# A minibinder against a strand-and-loop face of a WGR domain-containing protein

A phenylalanine at the end of a strand marked the site on this target, a WGR domain-containing protein, with basic side chains and a loop tryptophan on the same face. The binder was a 93-residue minibinder. All structures, and every gain or loss in binding, came from computation and not from experiment.

Target sequence (possibly a single domain of the protein): MRKHYHGTLLDGTRRIIANALIRVYLANSIKLARIYSEKYNLKSVWGARTKTDEGGSFGFFIETDDYRNKEQAFKVESFKRGFVNMVADEINI

Starting binder: MSISEKLDKFAKQMKEAVDKGKPVKYRLIYTDMHIYVEEEGDKIQEELRKTGKIGEFEDKFDKIQNEMMEKTREVREEFKKKFPDEAKNRKIN

Computed backbone of the complex, before any changes:
């Protein structure tokens, strides 16, 4: 089953962080997840990555059939030059 | 400079930041390293696409990702122990 995760990257002063790299891992690990750009496409996105748009928004899909654990949790990390990394771990999607 | 040598350099810079008690500097270097790896991955992917070898991309990128994580394993663990509050995540909404 395809599940959608959507987020917005904001700093502590609600400043939008646009065009930031988003990378997705399995929870509590450095192992890259398998993610998809659309609900029905067959090809995963290389490097488990997406990007925030001009409004700081990003999204990706996971396929529950890709994981042995049906309740697999994830970690999302962001990277942009001049900003400290932001991480959200143990995300249930 | 080779990818391996550049990753060694990042690991040394991260170690220096931890040793000098500069956790924000560490996180900025960590961010730069991840962006560097993504930029190198983009170059490799395009080269493999142009030469009809795109099927080799996942293995090549996994090797670079693993090398980054191996070379930084010790300093990443030291950072978590020395700066636990700084290692905490900011929320991604």
């Amino acid at each position: 089953m395809r599940k959608h995760y959507h987020g917005t990257l904001l700093d502590g002063t609600r400043r939008i962080i646009a065009n930031a790299l988003i990378r997705v891992y399995l929870a509590n690990s450095i192992k890259l997840a398998r993610i998809y750009s659309e609900k029905y496409n067959l090809k995963s996105v290389w490097g488990a990555r997406t990007k925030t748009d001009e409004g700081g928004s990003f999204g990706f899909f996971i396929e529950t059939d890709d994981y042995r654990n049906k309740e697999q949790a994830f970690k999302v990390e962001s990277f942009k030059r001049g900003f400290v990394n932001m991480v959200a771990d143990e995300i249930n999607i | 400079m080779s990818i391996s040598e550049k990753l060694d350099k990042f690991a040394k810079q991260m170690k220096e930041a931890v040793d000098k008690g500069k956790p924000v500097k560490y996180r900025l270097i960590y961010t730069d390293m991840h962006i560097y790896v993504e930029e190198e991955g983009d170059k490799i992917q395009e080269e493999l696409r142009k030469t009809g070898k795109i099927g080799e991309f996942e293995d090549k990128f996994d090797k670079i990702q693993n090398e980054m994580m191996e070379k930084t394993r010790e300093v990443r663990e030291e950072f978590k122990k020395k700066f636990p509050d700084e290692a905490k995540n900011r929320k991604i909404n």

The binder's helix 2 lay across that phenylalanine, F79, and the target's 80–85 loop. Helix 3 met the target's I30, L32 and W46, while the binder's C-terminal loop reached the target's T8 and M86. Each candidate was made from, and compared with, the reference, meaning the best design up to that point.

## Helix 2 and the C-terminal loop

The first candidate, Y30->R/I35->T, was predicted to weaken binding greatly. In helix 2, Y30 had hydrogen-bonded to the target's E77 and rested against F79 and N85, while I35 covered the target's F79, K80 and R81. The variant could not be placed with confidence. Two more polar side chains probably made a poorer cover for the F79 ring, although neither edit was tested alone.

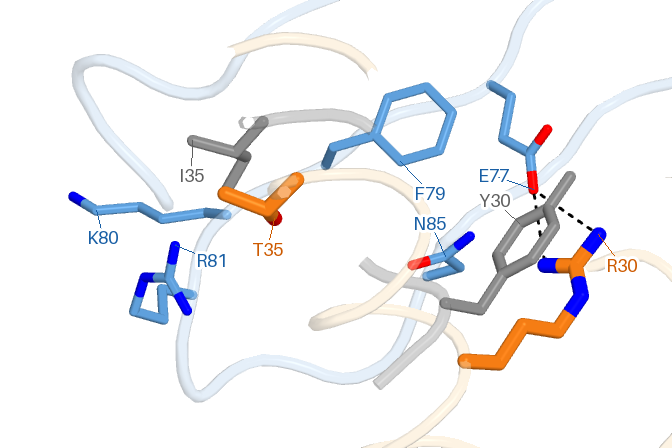
Y30->R/I35->T near the target's E77, F79, K80, R81 and N85, with old side chains in gray, new ones in orange and target residues in blue. Here and below, any dashes link polar atoms that lie close in one sampled model; the description keeps to bonds found in a majority of the models.

E38->Q left the modelled interaction about as strong as before. The helix 2 glutamate had formed salt bridges with the target's R23 and R49. Glutamine kept its packing against L21 and R49 and hydrogen-bonded to R23, so a neutral polar group seemed able to stand in for the charge.

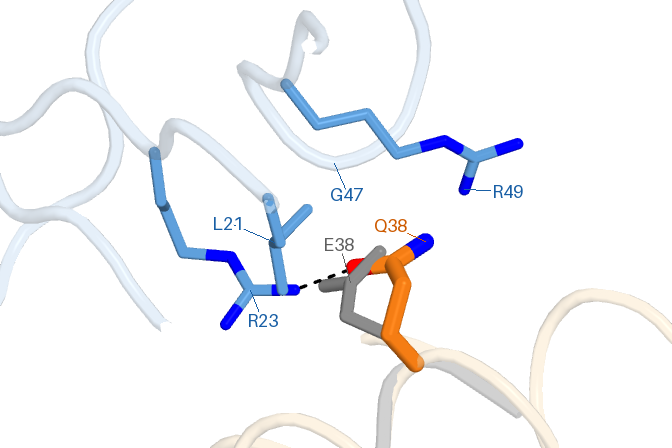
E38->Q with the target's L21, R23, G47 and R49.

For N93->Q, at the C-terminus, the predicted effect was neutral. Both residues hydrogen-bonded to the target's T8 from backbone to backbone, an interaction that depends little on side-chain length. The binder's Q45 and F61 also gained contact with the target's W46, to no evident benefit.

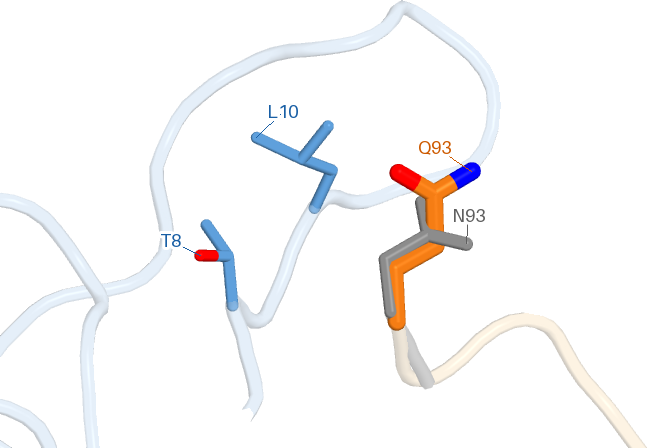
N93->Q beside the target's T8 and L10.

K91->E came out level in the prediction. The lysine, in the same loop, had only grazed the target's M86, and glutamate found no lasting partner. The charge reversal probably lay too far from the target to matter.

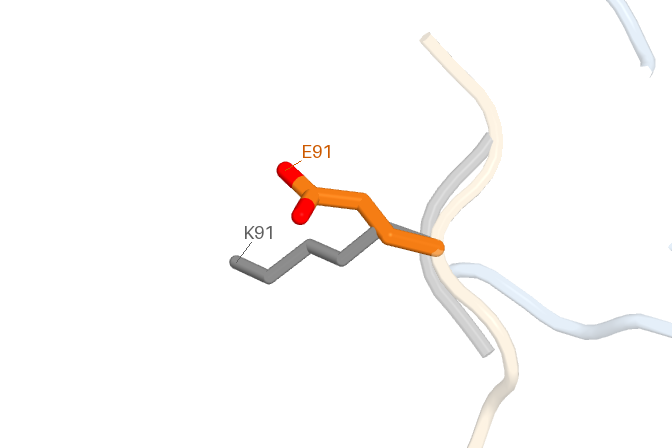
K91->E, with no target residue close enough to be drawn.

## Along helix 2, from the target's W46 to its 80–85 loop

With D42->E, the modelled interaction got stronger, and this candidate became the reference. The helix 2 aspartate had formed a salt bridge with the target's R49. Glutamate, one methylene longer, instead lay against the target's W46, which the binder's F61 now touched as well. Better burial of the tryptophan may have supplied the gain.

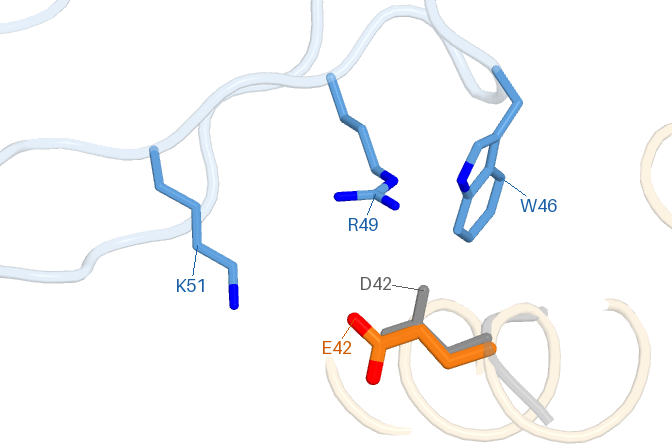
D42->E with the target's W46, R49 and K51.

I35->V came out ahead in the prediction and was carried forward along with E42. Valine met the same target residues as isoleucine had: F79, K80 and R81. The contacts therefore did not explain the improvement, though a smaller nonpolar side chain may have let the helix sit more comfortably.

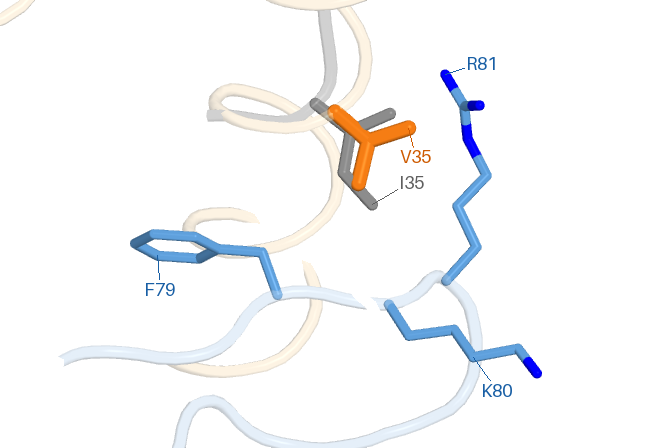
I35->V beside the target's F79, K80 and R81.

L28->N was far less likely to bind, by the model. The helix 2 leucine had nestled against the target's G82, F83 and V84, whereas asparagine touched R81 and hydrogen-bonded to the G82 backbone. The binder's R27 lost its hydrogen bonds to the target's N85, and Y30 left the target's E77. New contacts elsewhere, including a salt bridge from the binder's E58 to the target's R34, did not compensate. Leucine's nonpolar shape apparently helped seat this end of the helix.

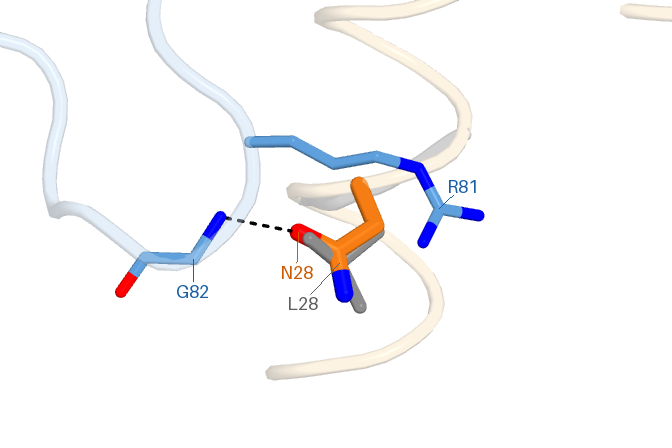
L28->N near the target's R81 and G82, with the old binder laid onto the new pose.

The predicted effect of Y30->L/E39->I was strongly negative, and no reliable binding arrangement emerged. The pair removed both the tyrosine beside the target's E77, F79 and N85 and the salt bridge from E39 to the target's R81. Leucine lacks the ring and hydroxyl, and isoleucine cannot balance a charge, so either edit could have been responsible.

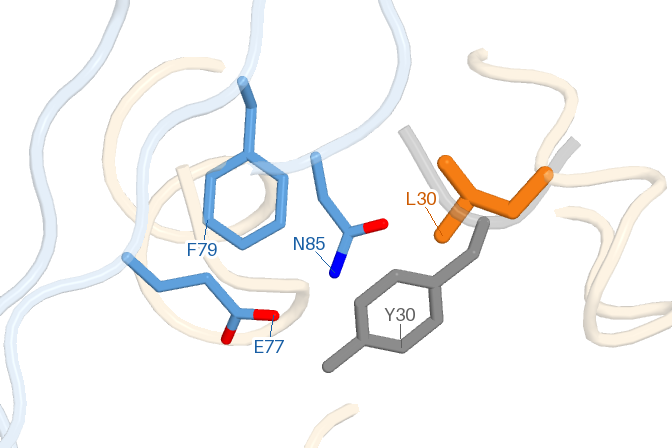
Y30->L with the target's E77, F79 and N85, the variant laid onto the earlier design's pose.

## Helix 3, the C-terminal loop and the center of helix 2

R76->L/N89->L came out far behind in the prediction. The binder's R76, in helix 3, had only brushed the target's I30, and leucine there made no consistent contact. In the loop, N89 had rested on the target's A88 and D89, while its replacement merely skimmed N85 and V87. The binder's Q65 also lost the target's L32. These modest changes did not fully account for so large a drop.

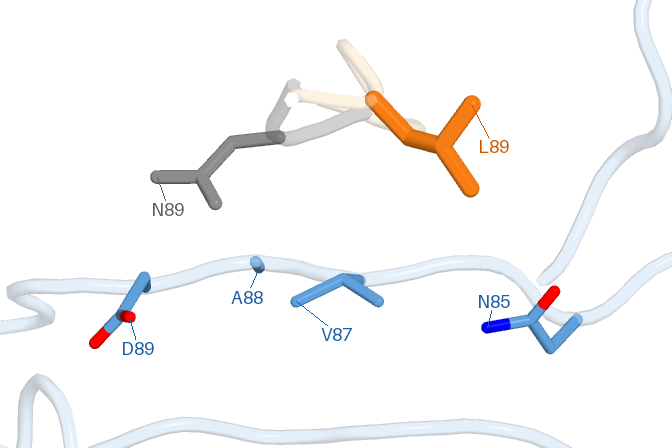
N89->L among the target's N85, V87, A88 and D89.

E38->K/E58->T was predicted to weaken binding sharply, and the model settled on no dependable complex. E38 had paired with the target's R23 and R49, whereas the binder's E58, in helix 3, had only glancing contact with the target's K43 and W46. Since neutral glutamine had been tolerated at 38, repulsion between lysine and the arginines was a plausible cause, though the second edit could not be excluded.

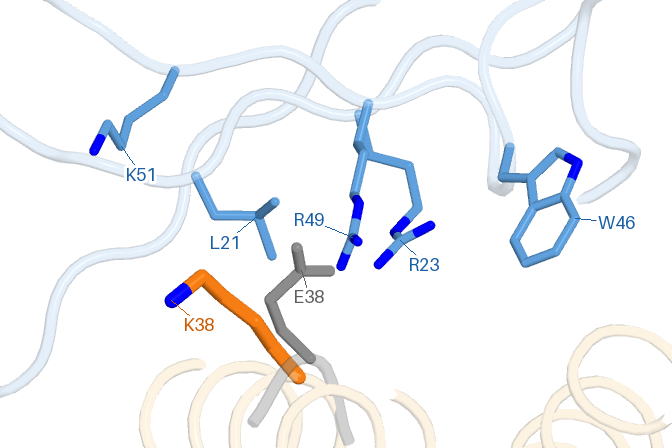
E38->K with the target's L21, R23, W46, R49 and K51.

T31->S made no clear difference to predicted binding. Serine preserved the hydrogen bonds from this helix 2 position to the backbone of the target's F83 and N85, and still touched F79. Contact with the target's K80 disappeared, as did the contacts of the binder's Y30 with the target's E77. The hydroxyl shared by threonine and serine seemed to be the useful feature.

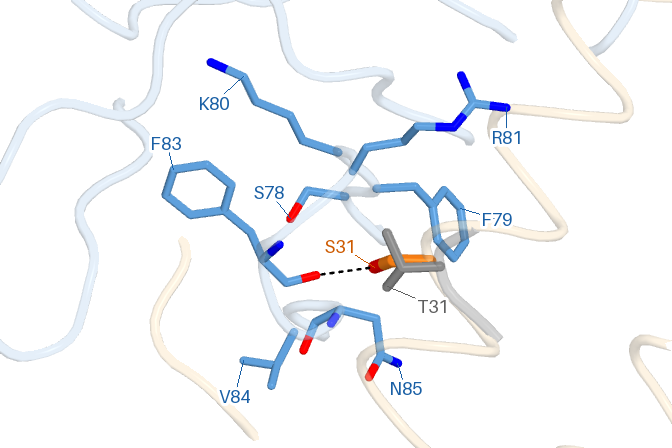
T31->S beside the target's F79, F83 and N85 and their neighbors.

V35->A/E38->D drew even with the reference in the prediction and was not kept. Alanine retained the target's R81 but no longer reached F79 or K80. Aspartate held the salt bridges to R23 and R49 and added one to the target's K51. Lost packing and improved charge pairing may have canceled out.

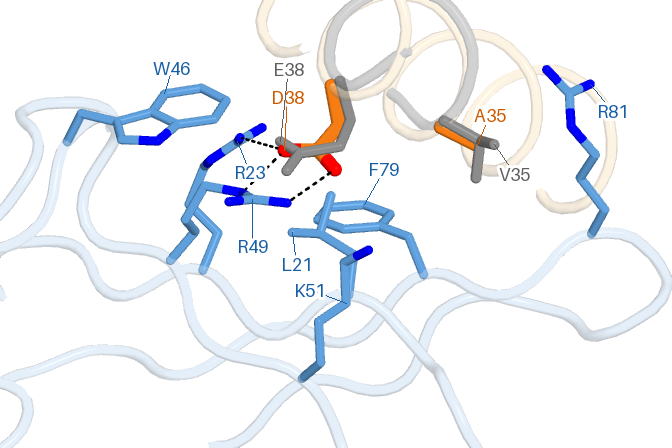
V35->A/E38->D with the target's L21, R23, W46, R49, K51, F79 and R81.

With E58->P/I92->T, the modelled interaction got weaker. The binder's I92 had occupied a hydrophobic patch formed by the target's L9, F58, V76, M86 and A88. Threonine made only faint contact with T8, L9 and L10, and the backbone hydrogen bond from the binder's N93 to T8 was lost. The loop had probably lost its anchor, but proline, which removed a marginal contact, might also have disturbed helix 3.

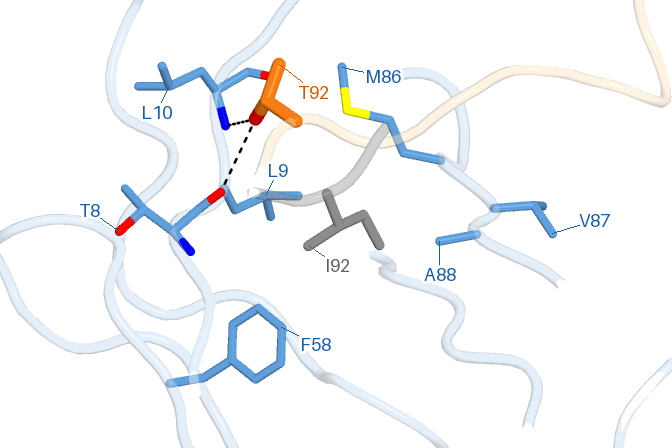
I92->T near the target's T8, L9, L10, F58, M86, V87 and A88.

E38->D/Q65->H was more likely to bind, by the model, and both edits entered the reference. Aspartate again added the target's K51 to its partners R23 and R49, while histidine in helix 3 lay against the target's L32, as glutamine had. The binder's I92 gained contact with the target's E77, Y30 lost it, and the binder's R90 lost a backbone hydrogen bond to the target's V87. Fuller pairing with the basic cluster may have helped, but neither edit was isolated.

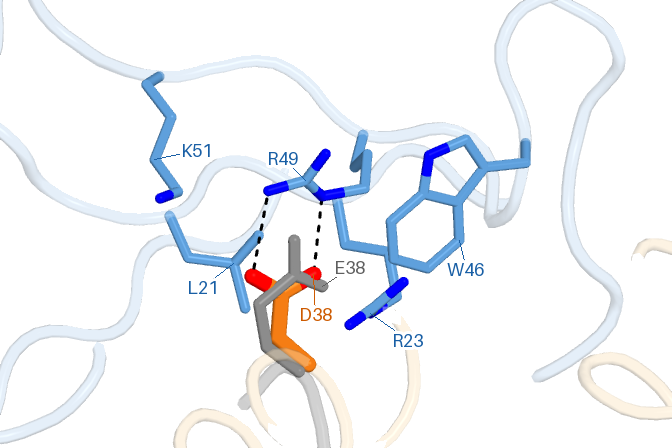
E38->D with the target's L21, R23, W46, R49 and K51.

## The two contacting helices

T31->S, applied to this new reference, left predicted binding essentially unchanged. Serine again kept the hydrogen bonds to the target's F83 and N85 backbone and gave up K80, while the binder's R27 gained packing against N85. The threonine methyl appeared dispensable in both backgrounds.

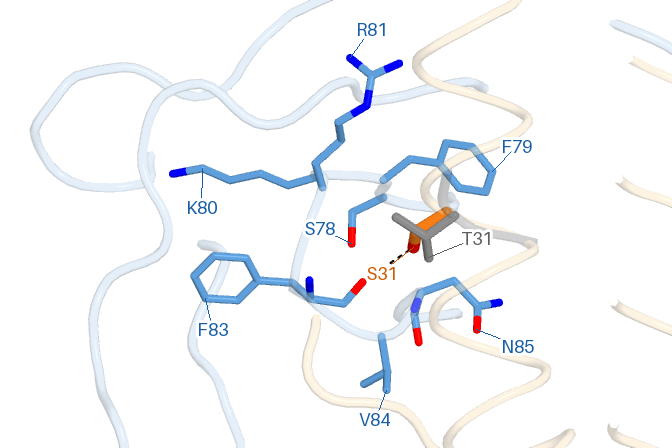
T31->S in the updated reference, with target residues S78, F79, K80, R81, F83, V84 and N85.

E42->N had a large negative predicted effect, leaving no trustworthy placement of the binder. In this reference, E42 both lay against the target's W46 and formed a salt bridge with R49. Asparagine is shorter and uncharged. Together with the earlier advantage of glutamate over aspartate, this suggested that both reach and charge mattered.

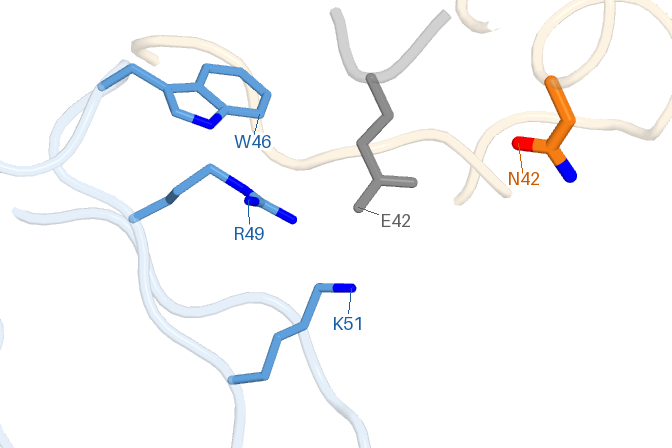
E42->N near the target's W46, R49 and K51, with the variant laid onto the earlier design's pose.

L28->F came out well behind in the prediction, by a wide margin, and its bound position was uncertain. Phenylalanine is nonpolar like leucine, but its rigid ring may have been too bulky for the space beside the target's G82, F83 and V84. Given the asparagine result, the position seemed to select for shape as well as hydrophobicity.

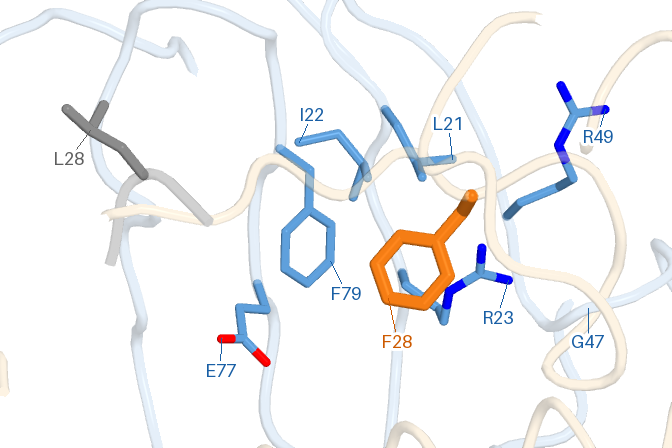
L28->F with the variant laid onto the earlier design's pose, and target residues L21, I22, R23, G47, R49, E77 and F79 drawn.

M69->F was predicted neither to strengthen nor to weaken binding appreciably. The ring kept this helix 3 position's contact with the target's I30 and also reached Y25. There was apparently room for it, but the added contact brought no clear advantage.

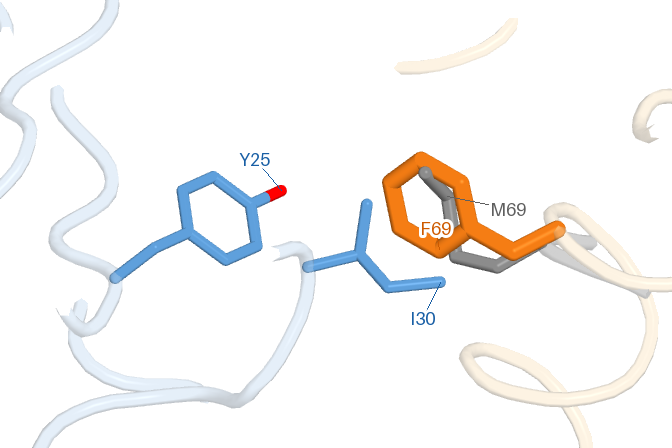
M69->F beside the target's Y25 and I30.

## The assembled interface

The best design carried I35->V/E38->D/D42->E/Q65->H. It came out far ahead of the starting binder in the prediction, and its interface was modelled with confidence.

Final binder: MSISEKLDKFAKQMKEAVDKGKPVKYRLIYTDMHVYVDEEGEKIQEELRKTGKIGEFEDKFDKIHNEMMEKTREVREEFKKKFPDEAKNRKIN

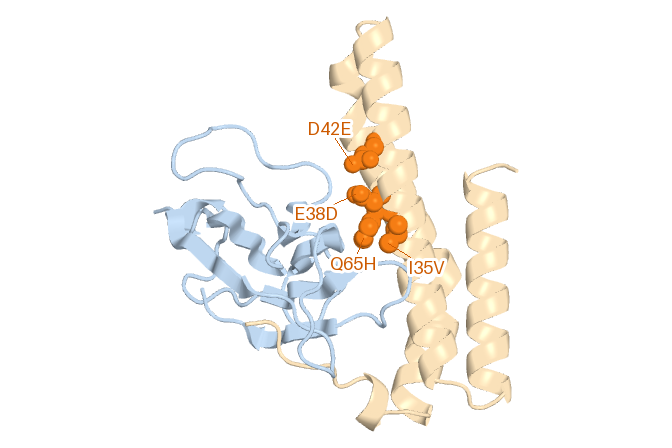
The whole final complex, with the target in pale blue, the binder in pale orange and the side chains that differ from the start as orange spheres.

The predictions favored a helix 2 that was closely fitted at one end and acidic at the other. Against the target's F79 and 80–85 loop, they favored leucine at binder position 28, a small hydroxyl side chain at 31 and valine at 35, with R27 hydrogen-bonding to the target's N85. The binder's Y30 and E39 appeared worth retaining, although they were only replaced in paired edits.

Facing the target's R23, R49 and K51, position 38 accepted an acid or glutamine, with aspartate in the best design. Position 42 did best as glutamate, able to reach both W46 and R49. Away from helix 2, the models favored keeping the binder's F57 and F61 beside the target's W46, and a hydrophobic residue at 92 in the patch around the target's F58 and M86.

The predictions argued against asparagine or phenylalanine at 28 and asparagine at 42. Less certainly, because the edits came in pairs, they also disfavored a positive charge at 38, a polar residue at 92 and leucines at 76 and 89.